Student: The target is a bacterial amidohydrolase, or possibly one domain of it: MLGYDAHVHEVRSGVSGDDLRRVGEIAYEERMSYLGTLLSRRVAYVPYRTWVDKLLSASEDRRVELLHDGGYPYLFHARGEEIKSNFSTAGVSAIAALSNDTWYLVEAWDQS

The starting binder is an antibody Fv: VH: QVQLQESGPGLVKPSQTLSLTCSFSGFSLSTSSSIVGWIRQPSGKGLEWLAYILSKGQKLYNPSLKSRLTISKDTSKNQVSLKITSVTAADTAVYFCARLKPMSFHYWGQGTLVTVSS VL: DIQMTQSTSSLSASVGDRVTITCRASQRVSDYVAWYQQKPGKAVKLLIYYADILQSGVPSRFSGSGSGTDYTLTISSLQQEDFATYFCQQGYSGPLTFGQGTKLEIK

Predicted starting complex, target first:
Amino acid sequence: MLGYDAHVHEVRSGVSGDDLRRVGEIAYEERMSYLGTLLSRRVAYVPYRTWVDKLLSASEDRRVELLHDGGYPYLFHARGEEIKSNFSTAGVSAIAALSNDTWYLVEAWDQS
Amino acid sequence: QVQLQESGPGLVKPSQTLSLTCSFSGFSLSTSSSIVGWIRQPSGKGLEWLAYILSKGQKLYNPSLKSRLTISKDTSKNQVSLKITSVTAADTAVYFCARLKPMSFHYWGQGTLVTVSS
Amino acid sequence: DIQMTQSTSSLSASVGDRVTITCRASQRVSDYVAWYQQKPGKAVKLLIYYADILQSGVPSRFSGSGSGTDYTLTISSLQQEDFATYFCQQGYSGPLTFGQGTKLEIK
């Protein structure tokens, strides 16, 4: 069970899931700036937790989209409703404030 | 509890190769997410990043120094090494190793002074 | 390469003061900024990463803020042990780069 810091972002208009999946093709030192061209406002931060497993399970059930595996970083694309339901025990008010129908990017970096 | 400790020669003559070793505990380079890097600081000056190595073996070097730097790891010994060739007085500095997460230096060694002098 | 500029090289303050140290990036770094504290003879210590996230074990009087190219470190009520040099650092793109440092001195 790995521990992750996770950042929830709005995605810029016109950005596709395929654009986000290409992060794995980007040299490690340029991945953050690559994502920076695709993402806009960070709307939430969830401190070190094991909740990546909840998102992985949700992606197996097709409730959440797994865009990049492996923790450098994990990328999930999900509606706010799904993020809230998967992180309800996190105690983070910014998560509770997410719009249910808006798709967000969850960027999770290994902090173990 | 993550700990890192640098070891080095203390004194090196110009044109020689400077070799540094970082020994660490509380994490392993056998896991998928560990990154160890090197930073230096000349006396009274700022911090300069030198290199890092990922647990998967990918290496990155500061482009201004790349032709003189070699970073390597020994996963079984929990060690990362740095070599700097053809040293001059400009390479006199305190040298730190650190663990990155992912691109911030979360844990630092105490540093080791290396003086380049005739 | 992204250059990080700390326009103030030294700053004098008294215990109890609210202190703000600034850092400007030569281009947008999208919150991938960290702040470090260094005291003479001591290891460098991470305070803040990702612009505003407090590292474990760092006192809550430290905070970070900013966006785009402009970032700040704030000490809400300065303590005796906070007199040190403070560096910012970007991890957004290319070679990792640090600001030149801001030395916080007793007034």

How does it sit on the target?

Tutor: Numbering runs sequentially along each chain, and binder residues are marked heavy or light. Heavy I35, Y52, L54 and M103 gather around target Y28, while heavy CDR3 also reaches target M32, W109, Q111 and S112. Light CDR3 lies along target E30, M32 and S33, and light CDR2 meets target H7, R42 and Y45. All structures and effects on binding here are computed predictions, not measurements.

Student: Heavy S33 touches target Y72 and hydrogen-bonds to target D110. How does heavy S33K affect the bound state?

Tutor: It is predicted to be destabilised, so serine stays. Lysine reaches the backbone of target G70 but gives up the hydrogen bond to D110. That may be a poor trade for this side chain, though the contacts do not settle the cause.

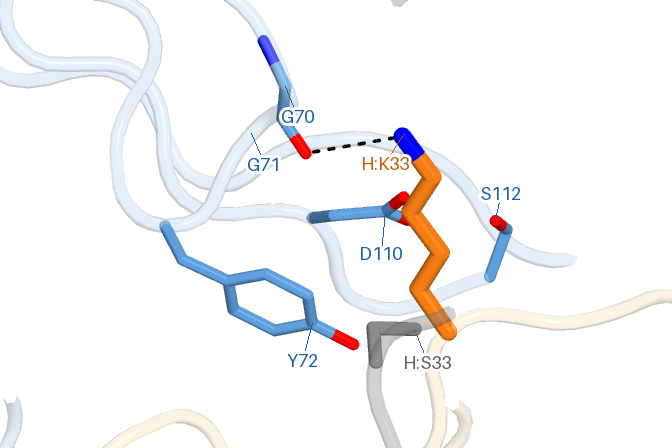
Heavy S33K near target G70, Y72 and D110, with the old side chain gray, the new one orange and target residues blue. Dashes in these pictures mark polar contacts in a single prediction; some don't hold up in repeat predictions, and the text doesn't count them.

Student: Heavy K56 rests on target Y72. Light Y92 lies against target M32 and S33, with a backbone hydrogen bond to the latter. What is the expected effect of heavy K56D/light Y92Q?

Tutor: It is expected to diminish binding greatly, and the pair is dropped. No reliable bound arrangement emerges, so there are no new contacts to read, and this design cannot apportion blame between the substitutions.

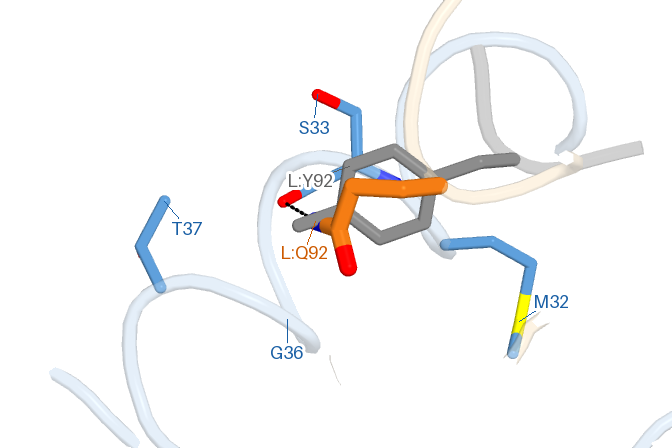
Light Y92Q beside target M32, S33, G36 and T37.

Student: Heavy P102, in CDR3, contacts target M32 and W109. Does heavy P102I retain, exceed or fall short of the starting design's binding?

Tutor: It exceeds it in the prediction and becomes the working design. Isoleucine sits against target D5 and W109, and its backbone hydrogen-bonds to target Y72. Unlike proline, it has a backbone NH and more freedom to turn, which may let the loop settle better. Heavy M103 shifts from target M32 to W109, light Y50 bonds to target E107, and light D31 replaces light D52 in a salt bridge with target R42.

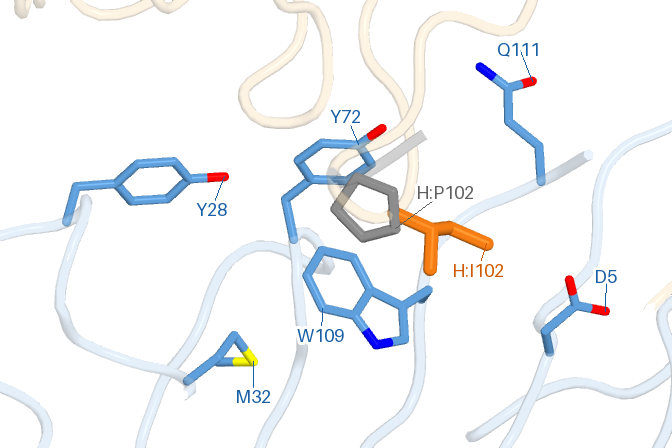
Heavy P102I among target D5, M32, Y72 and W109.

Student: Light S93 hydrogen-bonds to target E30. Does the light S93F variant bind less or more avidly than the working design?

Tutor: Far less avidly, by prediction, so serine is kept. The binder can no longer be placed with confidence. Phenylalanine cannot donate serine's hydrogen bond, and its ring may be too bulky beside this acidic patch.

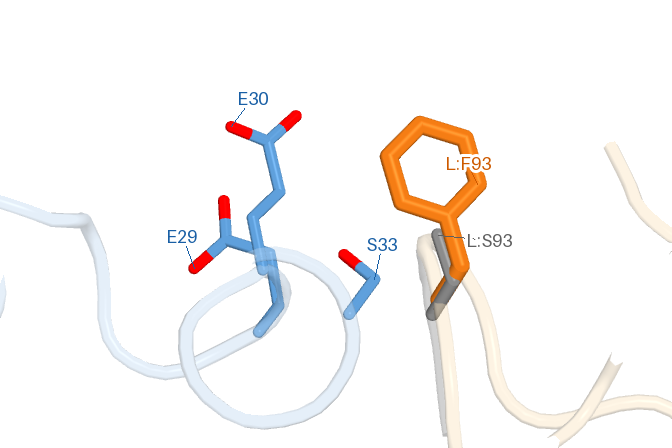
Light S93F near target E29, E30 and S33.

Student: Heavy Q58 only grazes target Y28, and light Y92 still covers target M32 and S33. Which way does heavy Q58L/light Y92N shift affinity?

Tutor: Neither way; predicted affinity is about the same, and the pair is not adopted. Leucine leans on target Y28, but heavy I35 and M103 lose contact with that ring. Asparagine keeps the backbone bond to target S33 while letting go of M32. Gains and losses may cancel.

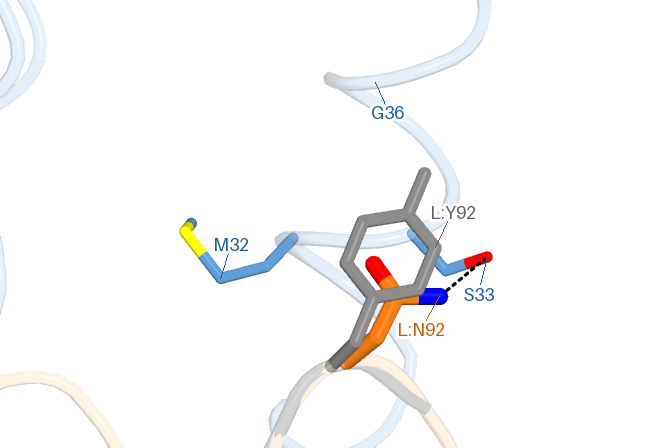
Light Y92N beside target M32, S33 and G36.

Student: Light G94 uses its backbone to hydrogen-bond with target E29 and E30. What does light G94H do to the bound state?

Tutor: Its modelled stability is essentially unaltered, so the working design keeps glycine. Histidine rests on target E29 and bonds to its backbone. That may be offset by light S93 losing target E30 and heavy M103 leaving target Y28.

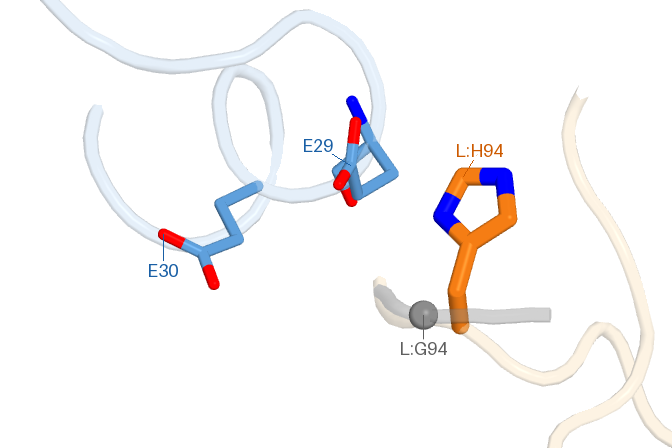
Light G94H next to target E29 and E30.

Student: What should I expect from light Y92Q alone, replacing the tyrosine on target M32 and S33?

Tutor: Binding is expected to diminish sharply, and tyrosine stays. Again no dependable complex forms, so this substitution could account for the earlier result with heavy K56D. Losing the ring may not be the whole story, since asparagine is tolerated alongside heavy Q58L. Perhaps the longer glutamine fits poorly against the helix.

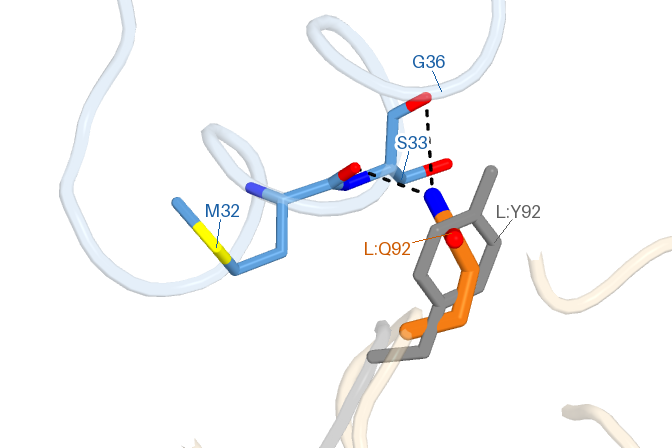
Light Y92Q with target M32, S33 and G36.

Student: Heavy I102 engages target D5, Y72 and W109, while light D52 now just brushes target R42. Does heavy I102P/light D52R match, exceed or fall short of the working design?

Tutor: Its predicted binding falls far short, and neither is kept. Proline returns to target M32 and W109 without the bond to Y72, and arginine finds no lasting partner. Undoing the isoleucine probably explains part of the loss, and a positive charge near target R42 may add to it.

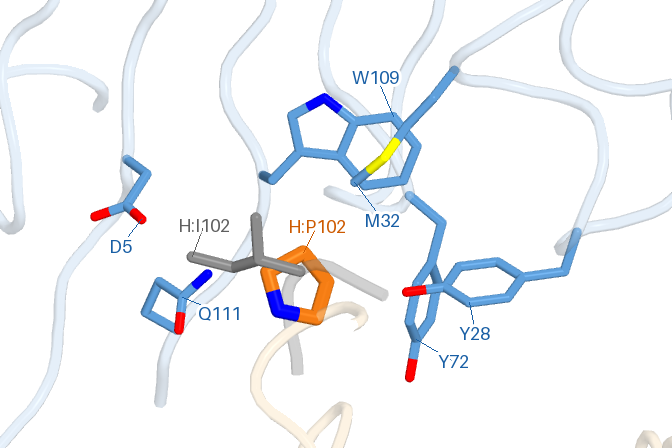
Heavy I102P among target D5, M32, Y72 and W109.

Student: Light Y50 lies against target H7, R42 and E107, hydrogen-bonding to the last. Would light Y50H bind more or less avidly?

Tutor: Less avidly, as computed, so tyrosine remains. Histidine holds only target H7, and the salt bridge from light D31 to target R42 disappears. The smaller ring probably cannot span these strands as tyrosine and its hydroxyl do.

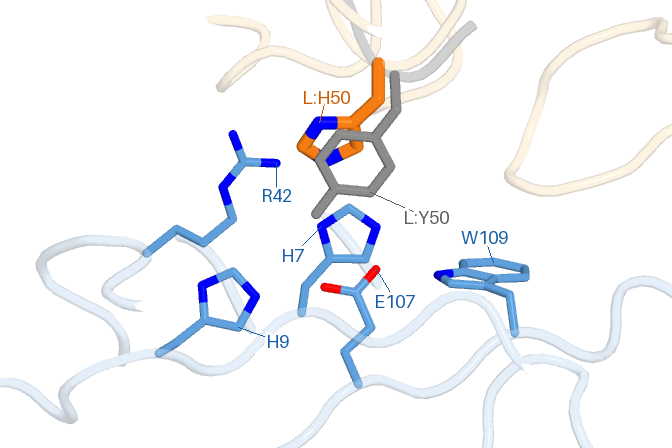
Light Y50H facing target H7, R42 and E107.

Student: Heavy S33 still touches target Y72 and bonds to target D110. In which direction does heavy S33R move affinity?

Tutor: Predicted affinity hardly moves, and serine stays. Arginine loses the hydrogen bond to target D110 but bonds to the backbone of G70, much as lysine does. It also lies against G70, which might compensate. Positive charge alone therefore seems not to explain the lysine result.

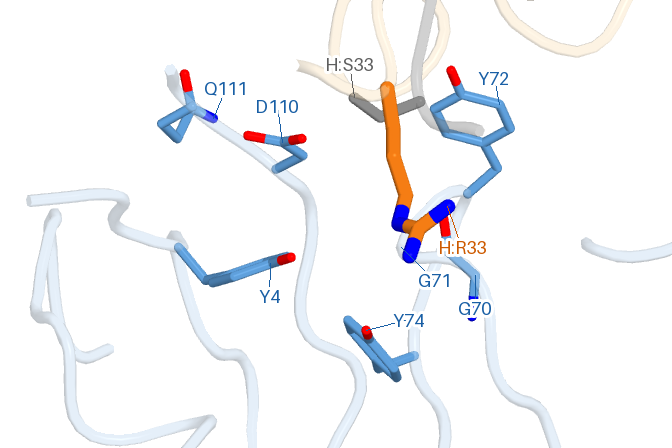
Heavy S33R near target G70, Y72 and D110.

Student: Take that same serine together with light Y49, a framework residue bonded to target D5. How does the bound state respond to heavy S33Y/light Y49T?

Tutor: It is predicted to be about as stable, and the working design stands. The new tyrosine covers target G70 and Y72, while threonine makes no persistent contact. The hydrogen bonds to target D110 and D5 both go, possibly balanced by the ring's packing and a regained salt bridge from light D52 to target R42.

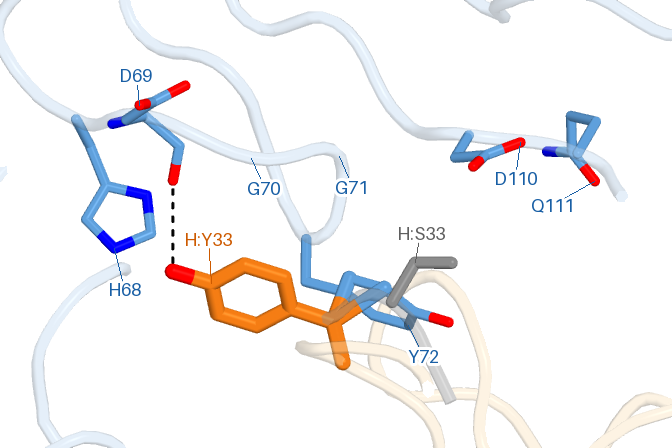
Heavy S33Y beside target G70, Y72 and D110.

Student: Heavy M103 touches target Y28 and W109. What is the expected effect of heavy M103P?

Tutor: It is expected to weaken binding greatly, so methionine is retained. Proline contacts target M32 instead of the aromatic rings. Heavy I102 takes on new contacts, while heavy K101 loses its bond to the backbone of target Q111. Proline likely both shortens the hydrophobic reach and reshapes the loop.

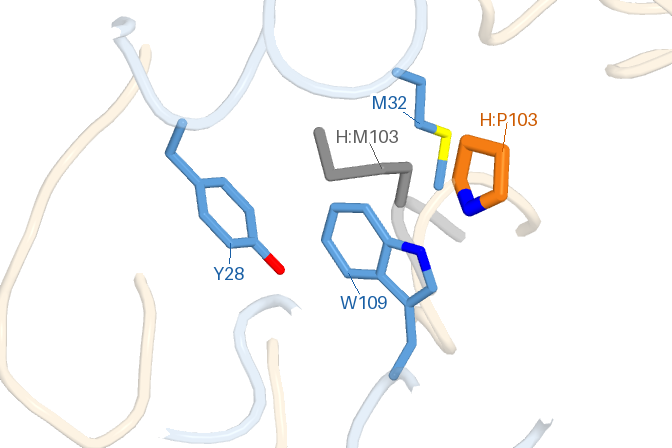
Heavy M103P among target Y28, M32 and W109.

Student: Heavy S55 has no stable contact, and light Y32 touches target M32 and bonds to target E107. Does heavy S55W/light Y32L retain, exceed or fall short of the working design's binding?

Tutor: It is predicted to exceed it, and both substitutions are carried forward. Tryptophan skims target Y72, and leucine stays on target M32 without the bond to E107. Light D52 regains target R42, though light R28 approaches the similarly charged target R12. Leucine plausibly suits a methionine neighbour, but these contacts do not clearly explain the gain, and neither substitution can take the credit alone.

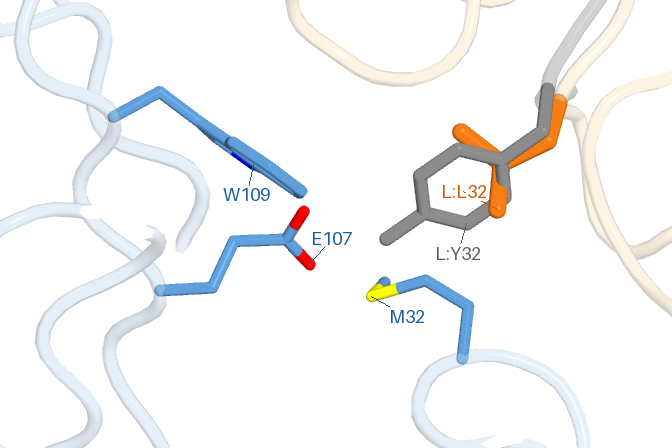
Light Y32L near target M32, E107 and W109.

Student: Heavy K101 rests on target Q111, bonding to its side chain and backbone. Does heavy K101H bind less or more avidly?

Tutor: About equally avidly in the prediction, so lysine stays. Histidine still bonds to target Q111 and finds the backbone of target D110. This suggests that hydrogen bonding matters more here than a full positive charge.

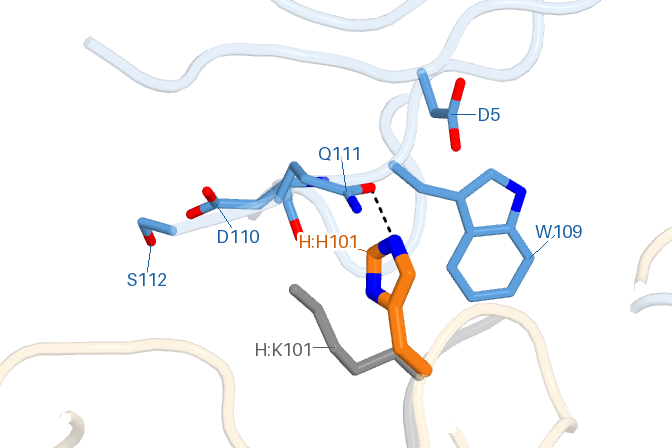
Heavy K101H beside target D110, Q111 and S112.

Student: In CDR2, heavy Y52 contacts target Y28 and heavy L60 contacts target E29. Which way does heavy Y52H/L60S push affinity?

Tutor: Neither way appreciably, as modelled, and the pair is left out. Histidine keeps a ring against target Y28, and serine swaps packing for a hydrogen bond to target E29. Each seems to offer a comparable way of meeting the same partner.

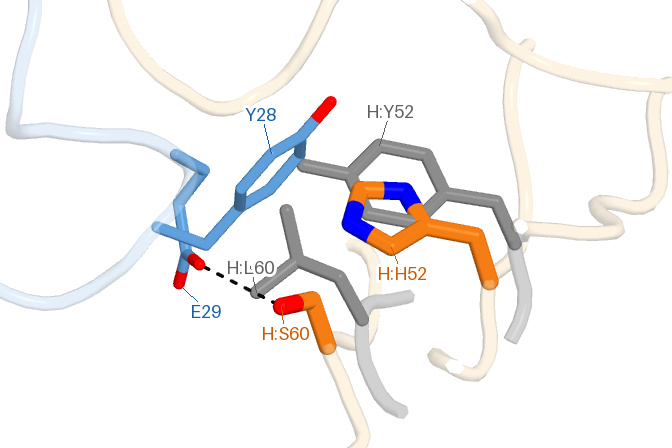
Heavy Y52H/L60S with target Y28 and E29.

Student: Light G94 still bonds through its backbone to target E29 and E30. With heavy S55W/light Y32L in place, how does light G94H affect the bound state?

Tutor: It is predicted to be stabilised, and histidine joins the working design. As before, it rests on target E29 and bonds to its backbone, and light S93 loses target E30. This time heavy M103 gives up no contact, heavy Q58 bonds to target E29, and light R28 reaches the backbone of target L39. The benefit apparently depends on the surrounding residues.

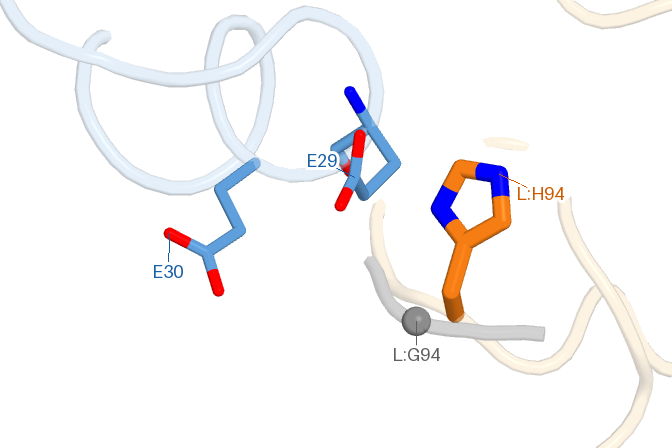
Light G94H beside target E29 and E30.

Student: Heavy T31 makes only glancing contact with target S112. What effect is expected from heavy T31V?

Tutor: Essentially none is expected on binding, and threonine stays. Valine is similar in size and meets target S112 just as lightly, so the hydroxyl probably contributes little at this edge.

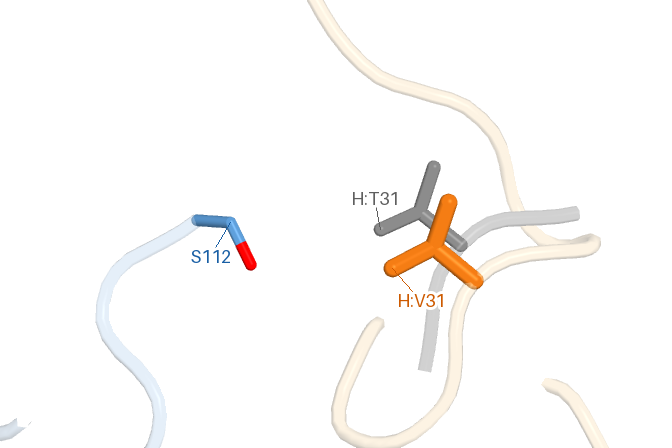
Heavy T31V near target S112.

Student: Which design comes out best overall?

Tutor: The one carrying heavy S55W/P102I and light Y32L/G94H. It is predicted to bind far better than the start, with a confidently modelled interface: VH: QVQLQESGPGLVKPSQTLSLTCSFSGFSLSTSSSIVGWIRQPSGKGLEWLAYILWKGQKLYNPSLKSRLTISKDTSKNQVSLKITSVTAADTAVYFCARLKIMSFHYWGQGTLVTVSS VL: DIQMTQSTSSLSASVGDRVTITCRASQRVSDLVAWYQQKPGKAVKLLIYYADILQSGVPSRFSGSGSGTDYTLTISSLQQEDFATYFCQQGYSHPLTFGQGTKLEIK

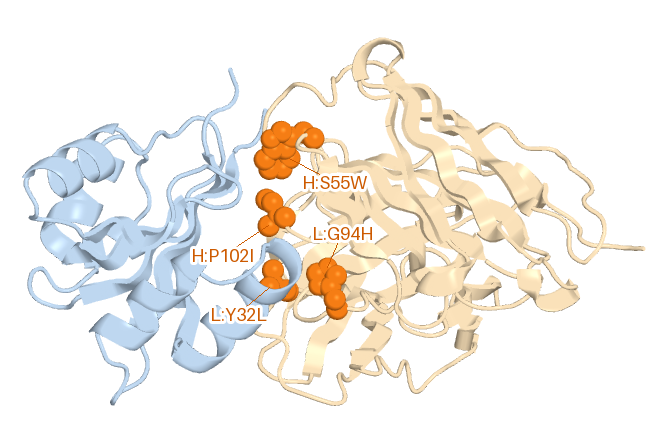
The whole final complex, with the target pale blue, the binder pale orange and side chains that differ from the start as orange spheres.

Student: So what does this target want from a binder?

Tutor: The predictions favor a hydrophobic centre over target Y28, M32 and W109, supplied by isoleucine at heavy 102 and methionine at heavy 103. Around it they favor tyrosine at light 50 to span target H7, R42 and E107, tyrosine at light 92 along the helix, and a small polar serine at light 93. Acidic light D31 and D52 complement target R42. Heavy W55 and light L32 help as a pair, and in their company so does light H94 against target E29.

They disfavor proline at heavy 102 or 103, lysine at heavy 33, histidine at light 50, glutamine at light 92, phenylalanine at light 93 and, less certainly, arginine at light 52. Heavy 31, 52, 60 and 101 accept the alternatives tried, which keep their target partners but bring no predicted gain.